The starting design was a 63-residue minibinder, two helices joined by a loop, modelled against a tetratricopeptide repeat protein from Rotaria magnacalcarata. No assay was run: the structures were predicted, and every outcome was computed from them.

Target sequence: MEDWSSELPFYKKSLEIALKCYPSDHYNLSKLYSSVATMYQTLEDYSSGLPFHEKALEILQKIKPSNNAELFAAYIHISGIYFKLGEDSTGMLFVERVIELQPESLPEDHPFQILRQHFASLREKS

Starting binder sequence: MSRKKRERKRRRKRRALRRLSAYISSLADKYDLDDPDDLAEFLELFAQAILEFVEEEEEIEEE

Backbone model:
């Protein structure tokens, strides 16, 4: 069932409860922020979901994850939302951040090389 | 023995990364990345695929 209007208040309440259960820098809180943000994204309410994605990113930046892939996914998610909102310049900045954080010696078949190659082409136009 | 187990885990993680790369390449061929709406959809699917890959890596490490 896709009854989004009945689901949203539950997600908001769940976040309120989780904020009482976890300290502000807990990894599980970053996952919950991402889950709530994804719910807004499913409802195509990108502007409401964006602050929750940004909170998840803020936590991931503080806890220095042992695997940076999750941090990069957060940057990529936020960039996609800004493009959906018509904020192309801001979206570009988030993609550029992902590219800046990658080692230049990545194998040609690494998934982030597609991102690098595409955005390197866009930079040549500027 | 534990060395062999770590080697198998590394090989499984590498295979998972290659599958992710192939999937992302297929998305890049499907979408027009110069179109902002297509680019946004591509980025959304990319981010979801990365998160699924992270879960797969964690499962492999726990075995």

The binder's second helix made most of the contacts. Its Leu43 lay among target Ile76, Ser79, Gly80, Phe83 and Val95, and its Phe46 met target Ile76, Pro111, Phe112 and Leu115. Binder Glu41 formed a salt bridge with target Lys84. The first helix rested against target Pro111 and Ile114, while the loop reached target His118.

## Mutant 1

Changing Ala47 to Gly made the modelled interaction stronger. In the second helix, the alanine had pressed against target Ile76 and His77, whereas glycine only grazed these and Ala73. Removing the methyl group may have let the helices approach more closely, outweighing glycine's usual cost to helix stability. The edit was kept.

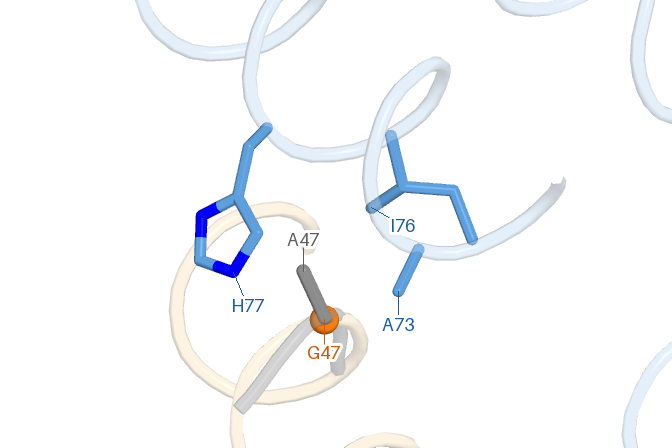
Ala47 to Gly beside target Ala73, Ile76 and His77, with the old side chain gray, the new one orange and target residues blue. Each close-up shows one of several predicted models, with close polar atoms joined by dashes; the description keeps to bonds found in a majority of the models.

## Mutant 2

With Glu44 to Arg, the mutant scored far below the best design so far. This second-helix glutamate had formed a salt bridge with target Lys84. The binder now took a different pose, with arginine just brushing target His110 and Pro111. A positive charge facing the lysine probably disfavored the original arrangement.

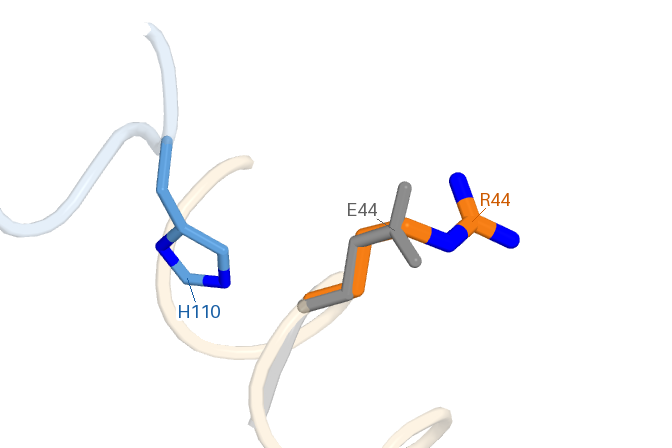
Glu44 to Arg near target His110, with the old binder overlaid on the new pose.

## Mutant 3

Asp34 to Glu and Phe46 to Leu together strengthened the modelled interaction. In the loop, aspartate had hardly reached target His118, while the longer glutamate formed a salt bridge with target Lys125. Leucine retained target Ile76 and Leu115 but gave up Pro111 and Phe112, and binder Phe42 and Leu43 gained contact with target Phe119. Either edit could have supplied the benefit, and both were carried forward.

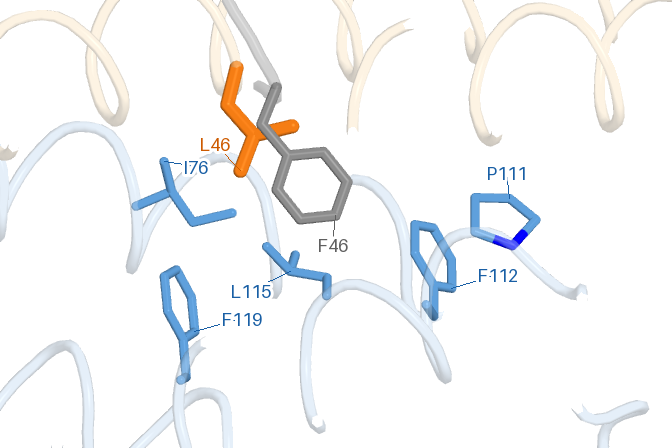
Phe46 to Leu among target Ile76, Pro111, Phe112, Leu115 and Phe119.

## Mutant 4

Leu17 to Tyr and Ala28 to Tyr, both in the first helix, left the modelled interaction much weaker. Position 17 still met target His110 and Pro111, and Tyr28 added contact with target Leu115 and a hydrogen bond to His118. Binder Ser21 lost target Pro111, and binder Glu57 lost its hydrogen bond to target Asn67. The rings may have shifted the binder, but the contacts do not explain so large a drop.

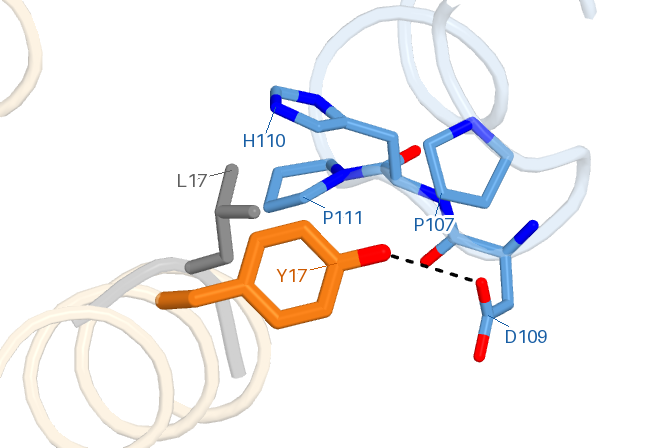
Leu17 to Tyr near target Pro107, Asp109, His110 and Pro111.

## Mutant 5

The pair Leu43 to His and Leu46 to Lys scored far below the best design so far, and the binder could not be placed reliably. The two leucines had covered a largely nonpolar target patch including Ile76, Phe83, Leu115 and Phe119. Burying a polar ring and a charge there would probably be costly.

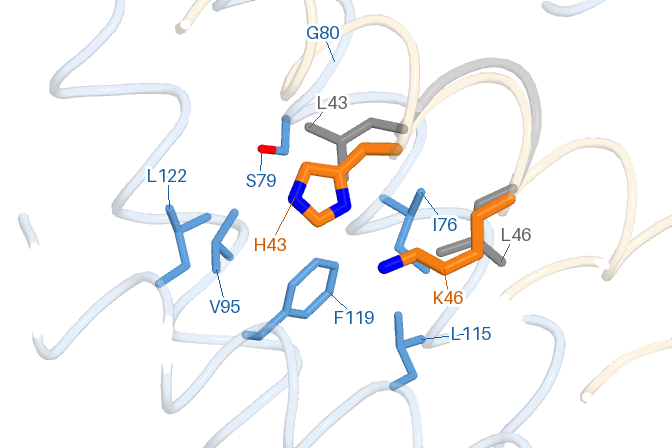
Leu43 to His and Leu46 to Lys, overlaid on the earlier pose near target Ile76, Ser79, Gly80, Leu115 and Phe119.

## Mutant 6

Combining Phe42 to Leu, Glu44 to Asp and Gly47 to Leu greatly weakened the modelled interaction, leaving the binder's position uncertain. Previously, Phe42 had lain against target Leu115 and Phe119, Glu44 had paired with target Lys84, and Gly47 had made a backbone hydrogen bond to target His77. Crowding at position 47 is a plausible cause, though the other edits may have contributed.

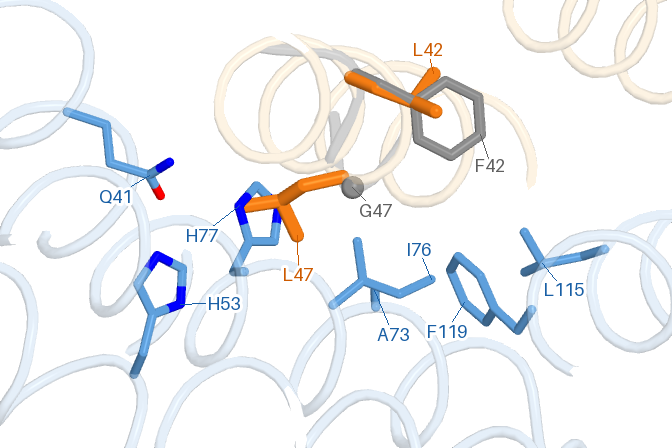
Gly47 to Leu and Phe42 to Leu, overlaid on the earlier pose near target Ala73, Ile76, His77, Leu115 and Phe119.

## Mutant 7

Leu51 to Asp scored above the best design so far. The leucine, further along the second helix, had touched target Ala73. Aspartate instead lay against target His77 and hydrogen-bonded to it, while binder Glu44 gained a hydrogen bond to target Gln41. A short hydrogen-bond acceptor seemed to suit this polar edge of the site, and it was retained.

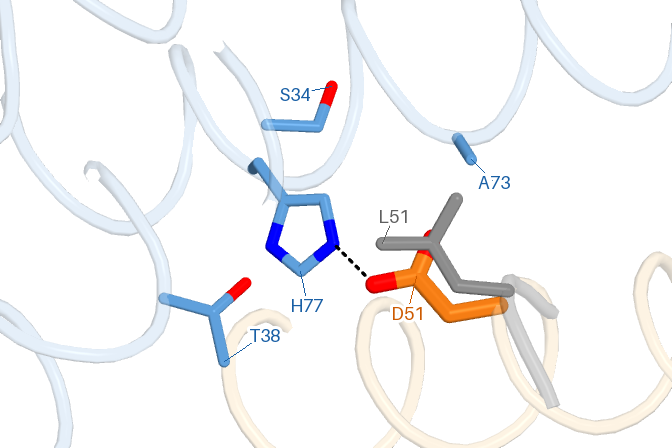
Leu51 to Asp near target Ser34, Thr38, Ala73 and His77.

## Mutant 8

Leu17 to Glu, Glu34 to Asp and Asp35 to Asn left the modelled interaction essentially unchanged. Glu17 touched target His110 and Pro111 as leucine had, and Asp34 preserved the salt bridge to target Lys125. Loop position 35 had no consistent partner before or after. With the main contacts intact there was little to change the result, and the edits were not kept.

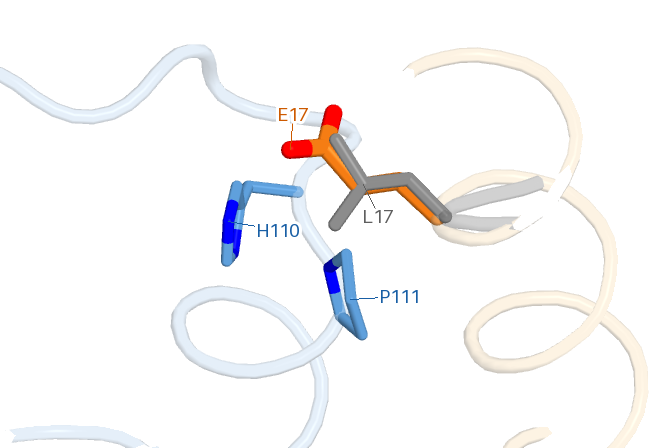
Leu17 to Glu beside target His110 and Pro111.

## Mutant 9

A mutant carrying Glu34 to Ile, Leu46 to Phe and Ile50 to Phe scored far below the best design so far. The pose shifted, moving position 34 from target Lys125 to Ile76, position 46 from target Ile76 and Leu115 to Phe83, Met92 and Val95, and position 50 from target Ala73 to Leu115. Phe46 had fitted the starting pose, so the lost salt bridge or the combined bulk of two rings may have been responsible.

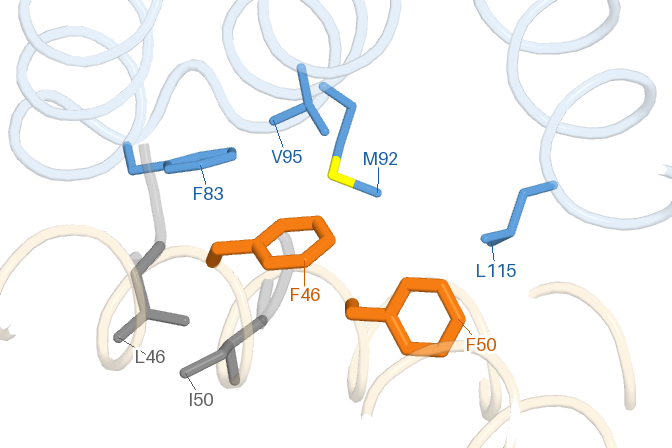
Ile50 to Phe and Leu46 to Phe near target Phe83, Met92, Val95 and Leu115, with the old binder overlaid on the new pose.

## Mutant 10

The modelled interaction became much weaker with Glu44 to Asp and Asp51 to Phe. The shorter acid at 44 still hydrogen-bonded to target Gln41 but lost the salt bridge to Lys84. Phe51 gave up the hydrogen bond to target His77, only skimming it and Ser34, Ser35 and Thr38. Losing two polar links at once probably explains the drop.

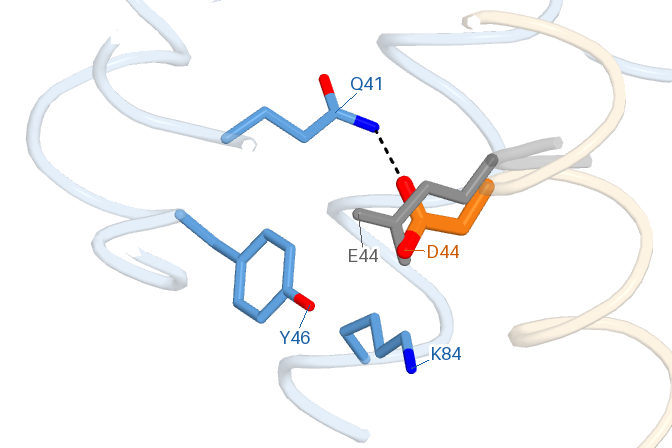
Glu44 to Asp near target Gln41, Tyr46 and Lys84.

## Mutant 11

Leu20 to Gln, Glu41 to His and Glu55 to Asn together scored far below the best design so far. Position 20 stayed against target Pro111, and position 55 went from no regular partner to a faint touch on target Lys31. The clearest change was at 41, where histidine could not replace the salt bridge to target Lys84. That loss is a likely contributor, although it was not tested alone.

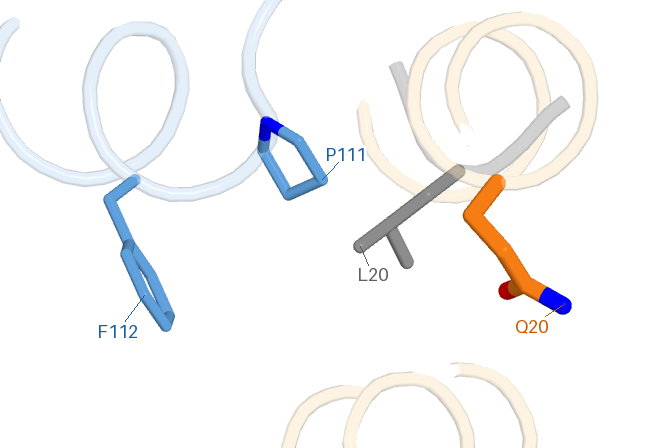
Leu20 to Gln beside target Pro111 and Phe112.

## Mutant 12

Gly47 to Arg with Gln48 to Tyr sharply weakened the modelled interaction, and no dependable placement emerged. The glycine backbone had hydrogen-bonded to target His77, while Gln48 had only lightly met target Gln41 and His77. As in mutant 6, a large side chain at 47 may have held the helices apart.

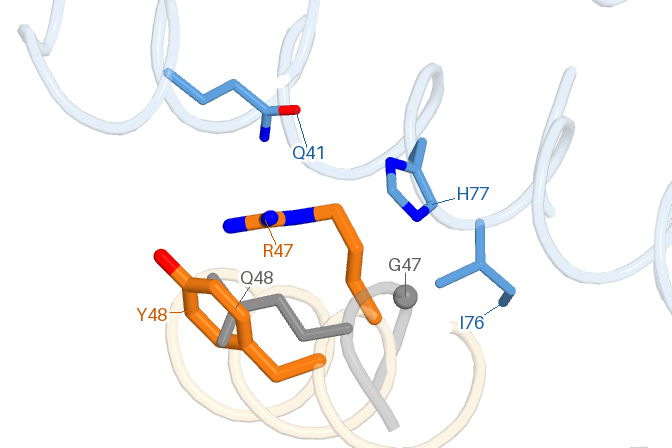
Gly47 to Arg and Gln48 to Tyr near target Gln41, Ile76 and His77.

## Mutant 13

Leu17 to Asp scored level with the best design so far and was not adopted. Aspartate kept contact with target Pro111 but not His110. Together with mutant 8, this suggested that position 17 did not need a hydrophobic side chain. Both mutants also lost the hydrogen bond from binder Glu44 to target Gln41 at no evident cost.

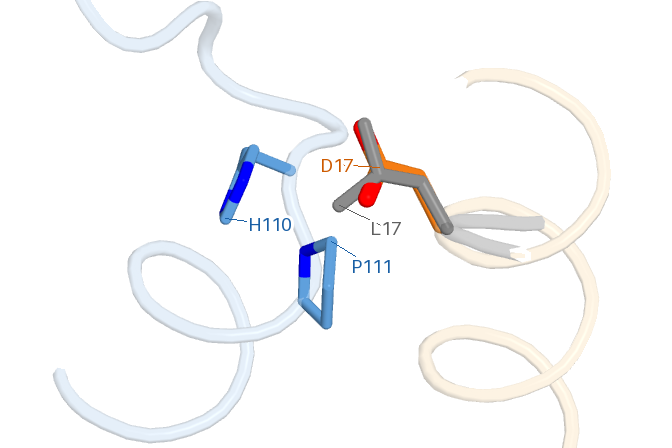
Leu17 to Asp beside target His110 and Pro111.

## Mutant 14

With Glu34 to Gln and Asp51 to His, the modelled interaction got weaker. Neutral glutamine lost the salt bridge to target Lys125 and only grazed that residue and Leu122. His51 found no lasting partner, whereas aspartate had hydrogen-bonded to target His77. Either missing acid could account for the decline.

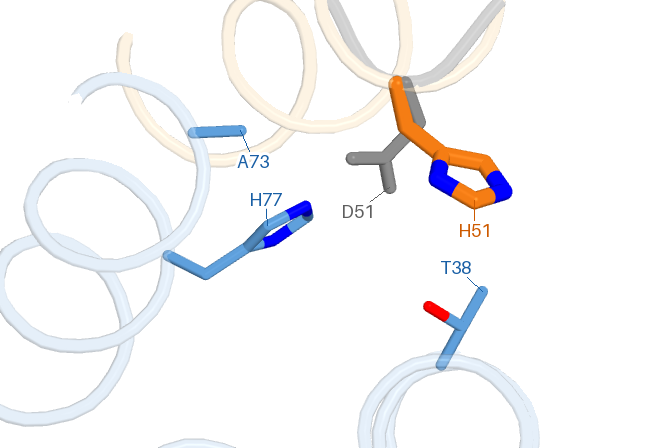
Asp51 to His near target Thr38, Ala73 and His77.

## Mutant 15

Ser21 to Ala and Ala28 to Pro scored below the best design so far. Ala21 still touched target Pro111 but lacked the hydroxyl that had bonded to the backbone of target Asp109. Pro28 remained against target His118, though proline cannot donate a backbone hydrogen bond and may have distorted the first helix.

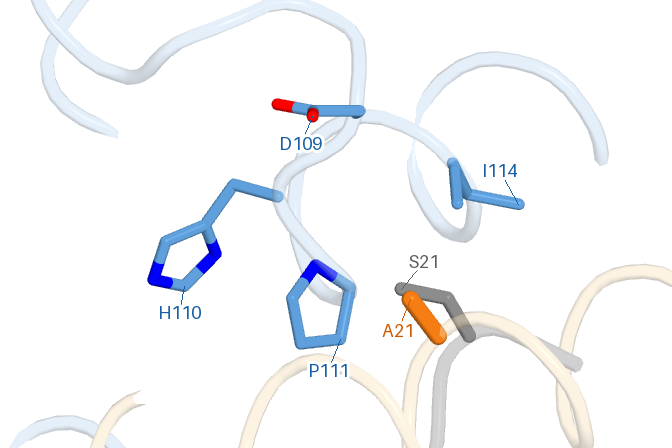
Ser21 to Ala near target Asp109, His110, Pro111 and Ile114.

## Mutant 16

Ala28 to Leu, Asp37 to Arg and Val54 to Ile made the modelled interaction stronger. Position 28 stayed against target His118 and position 54 against target Ala69 and Glu70, while position 37 had no regular partner in either form. The larger aliphatic side chains may have filled space better, but the contacts do not single out a cause. Binder Ser21 lost its hydrogen bond to target Asp109, suggesting that bond was dispensable. All three edits were kept.

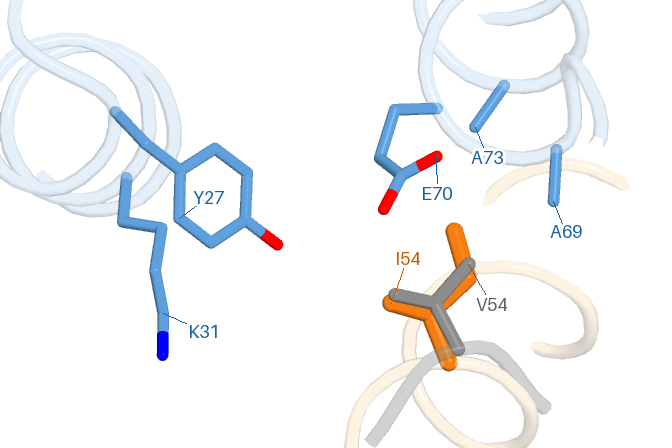
Val54 to Ile near target Tyr27, Lys31, Ala69, Glu70 and Ala73.

## Mutant 17

Leu43 to Phe made no appreciable difference to the modelled interaction. The ring kept all of leucine's target partners, Ile76, Ser79, Gly80, Phe83 and Phe119, and added Val95, while binder Leu39 lost target Leu122. The patch apparently accepted either hydrophobic shape, and leucine stayed.

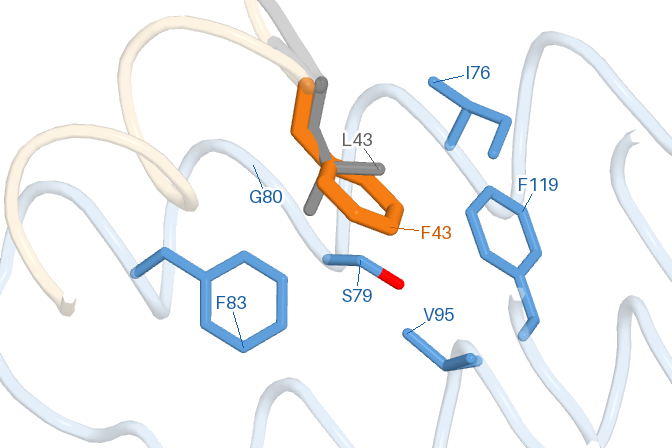
Leu43 to Phe among target Ile76, Ser79, Gly80, Phe83, Val95 and Phe119.

## Mutant 18

Leu46 to Val scored about even with the best design so far. Valine met target Ile76 and Leu115 just as leucine had, so a smaller aliphatic side chain seemed sufficient here. The edit was not carried forward.

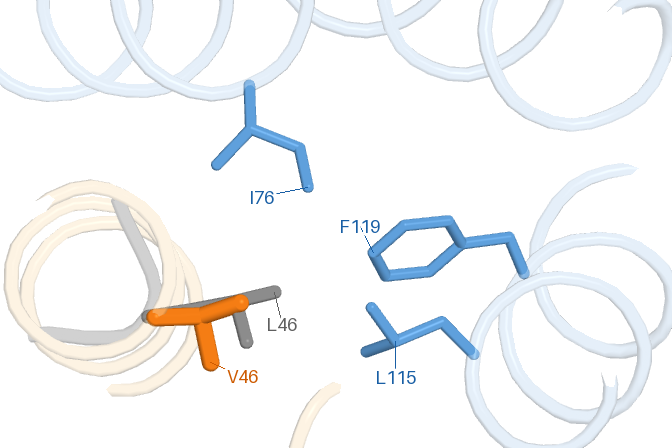
Leu46 to Val near target Ile76, Leu115 and Phe119.

## The final design

Mutant 16 was the best overall, scoring far above the start with a confidently predicted interface. It carried Ala28 to Leu, Asp34 to Glu, Asp37 to Arg, Phe46 to Leu, Ala47 to Gly, Leu51 to Asp and Val54 to Ile.

Final binder sequence: MSRKKRERKRRRKRRALRRLSAYISSLLDKYDLEDPRDLAEFLELLGQAIDEFIEEEEEIEEE

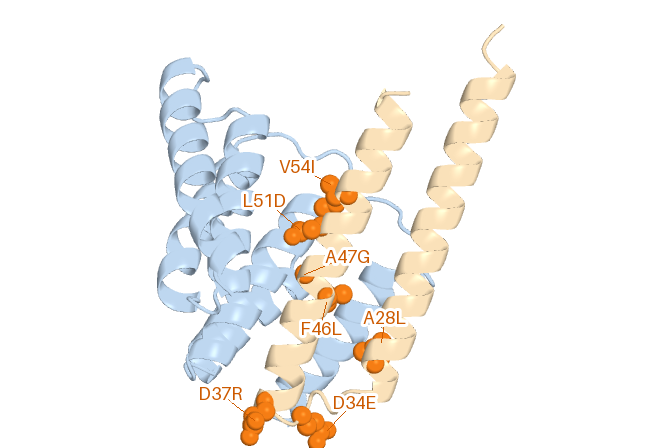
The final complex, with the target pale blue, the binder pale orange and side chains that differ from the start as orange spheres.

## What the target wants

The predictions favored a hydrophobic second-helix face against target Ile76, Phe83, Leu115 and Phe119. That meant Phe at binder position 42, Leu or Phe at 43, and Leu or Val at 46, with Ile50 alongside at target Ala73. Beside target His77, they favored Gly at 47 and Asp at 51, the two gains established by single edits.

Around this core they favored acids, with Glu41 and Glu44 facing target Lys84 and Glu or Asp at 34 facing target Lys125. Leu28 and Ile54 suited the margins, though their benefit was seen only in combination, and position 17 tolerated leucine or either acid.

The predictions argued against a positive charge at 44. Less certainly, because the edits came in groups, they also disfavored bulk at 47, polar side chains at 43 and 46, removal of the interface acids, and tyrosine or proline at 28.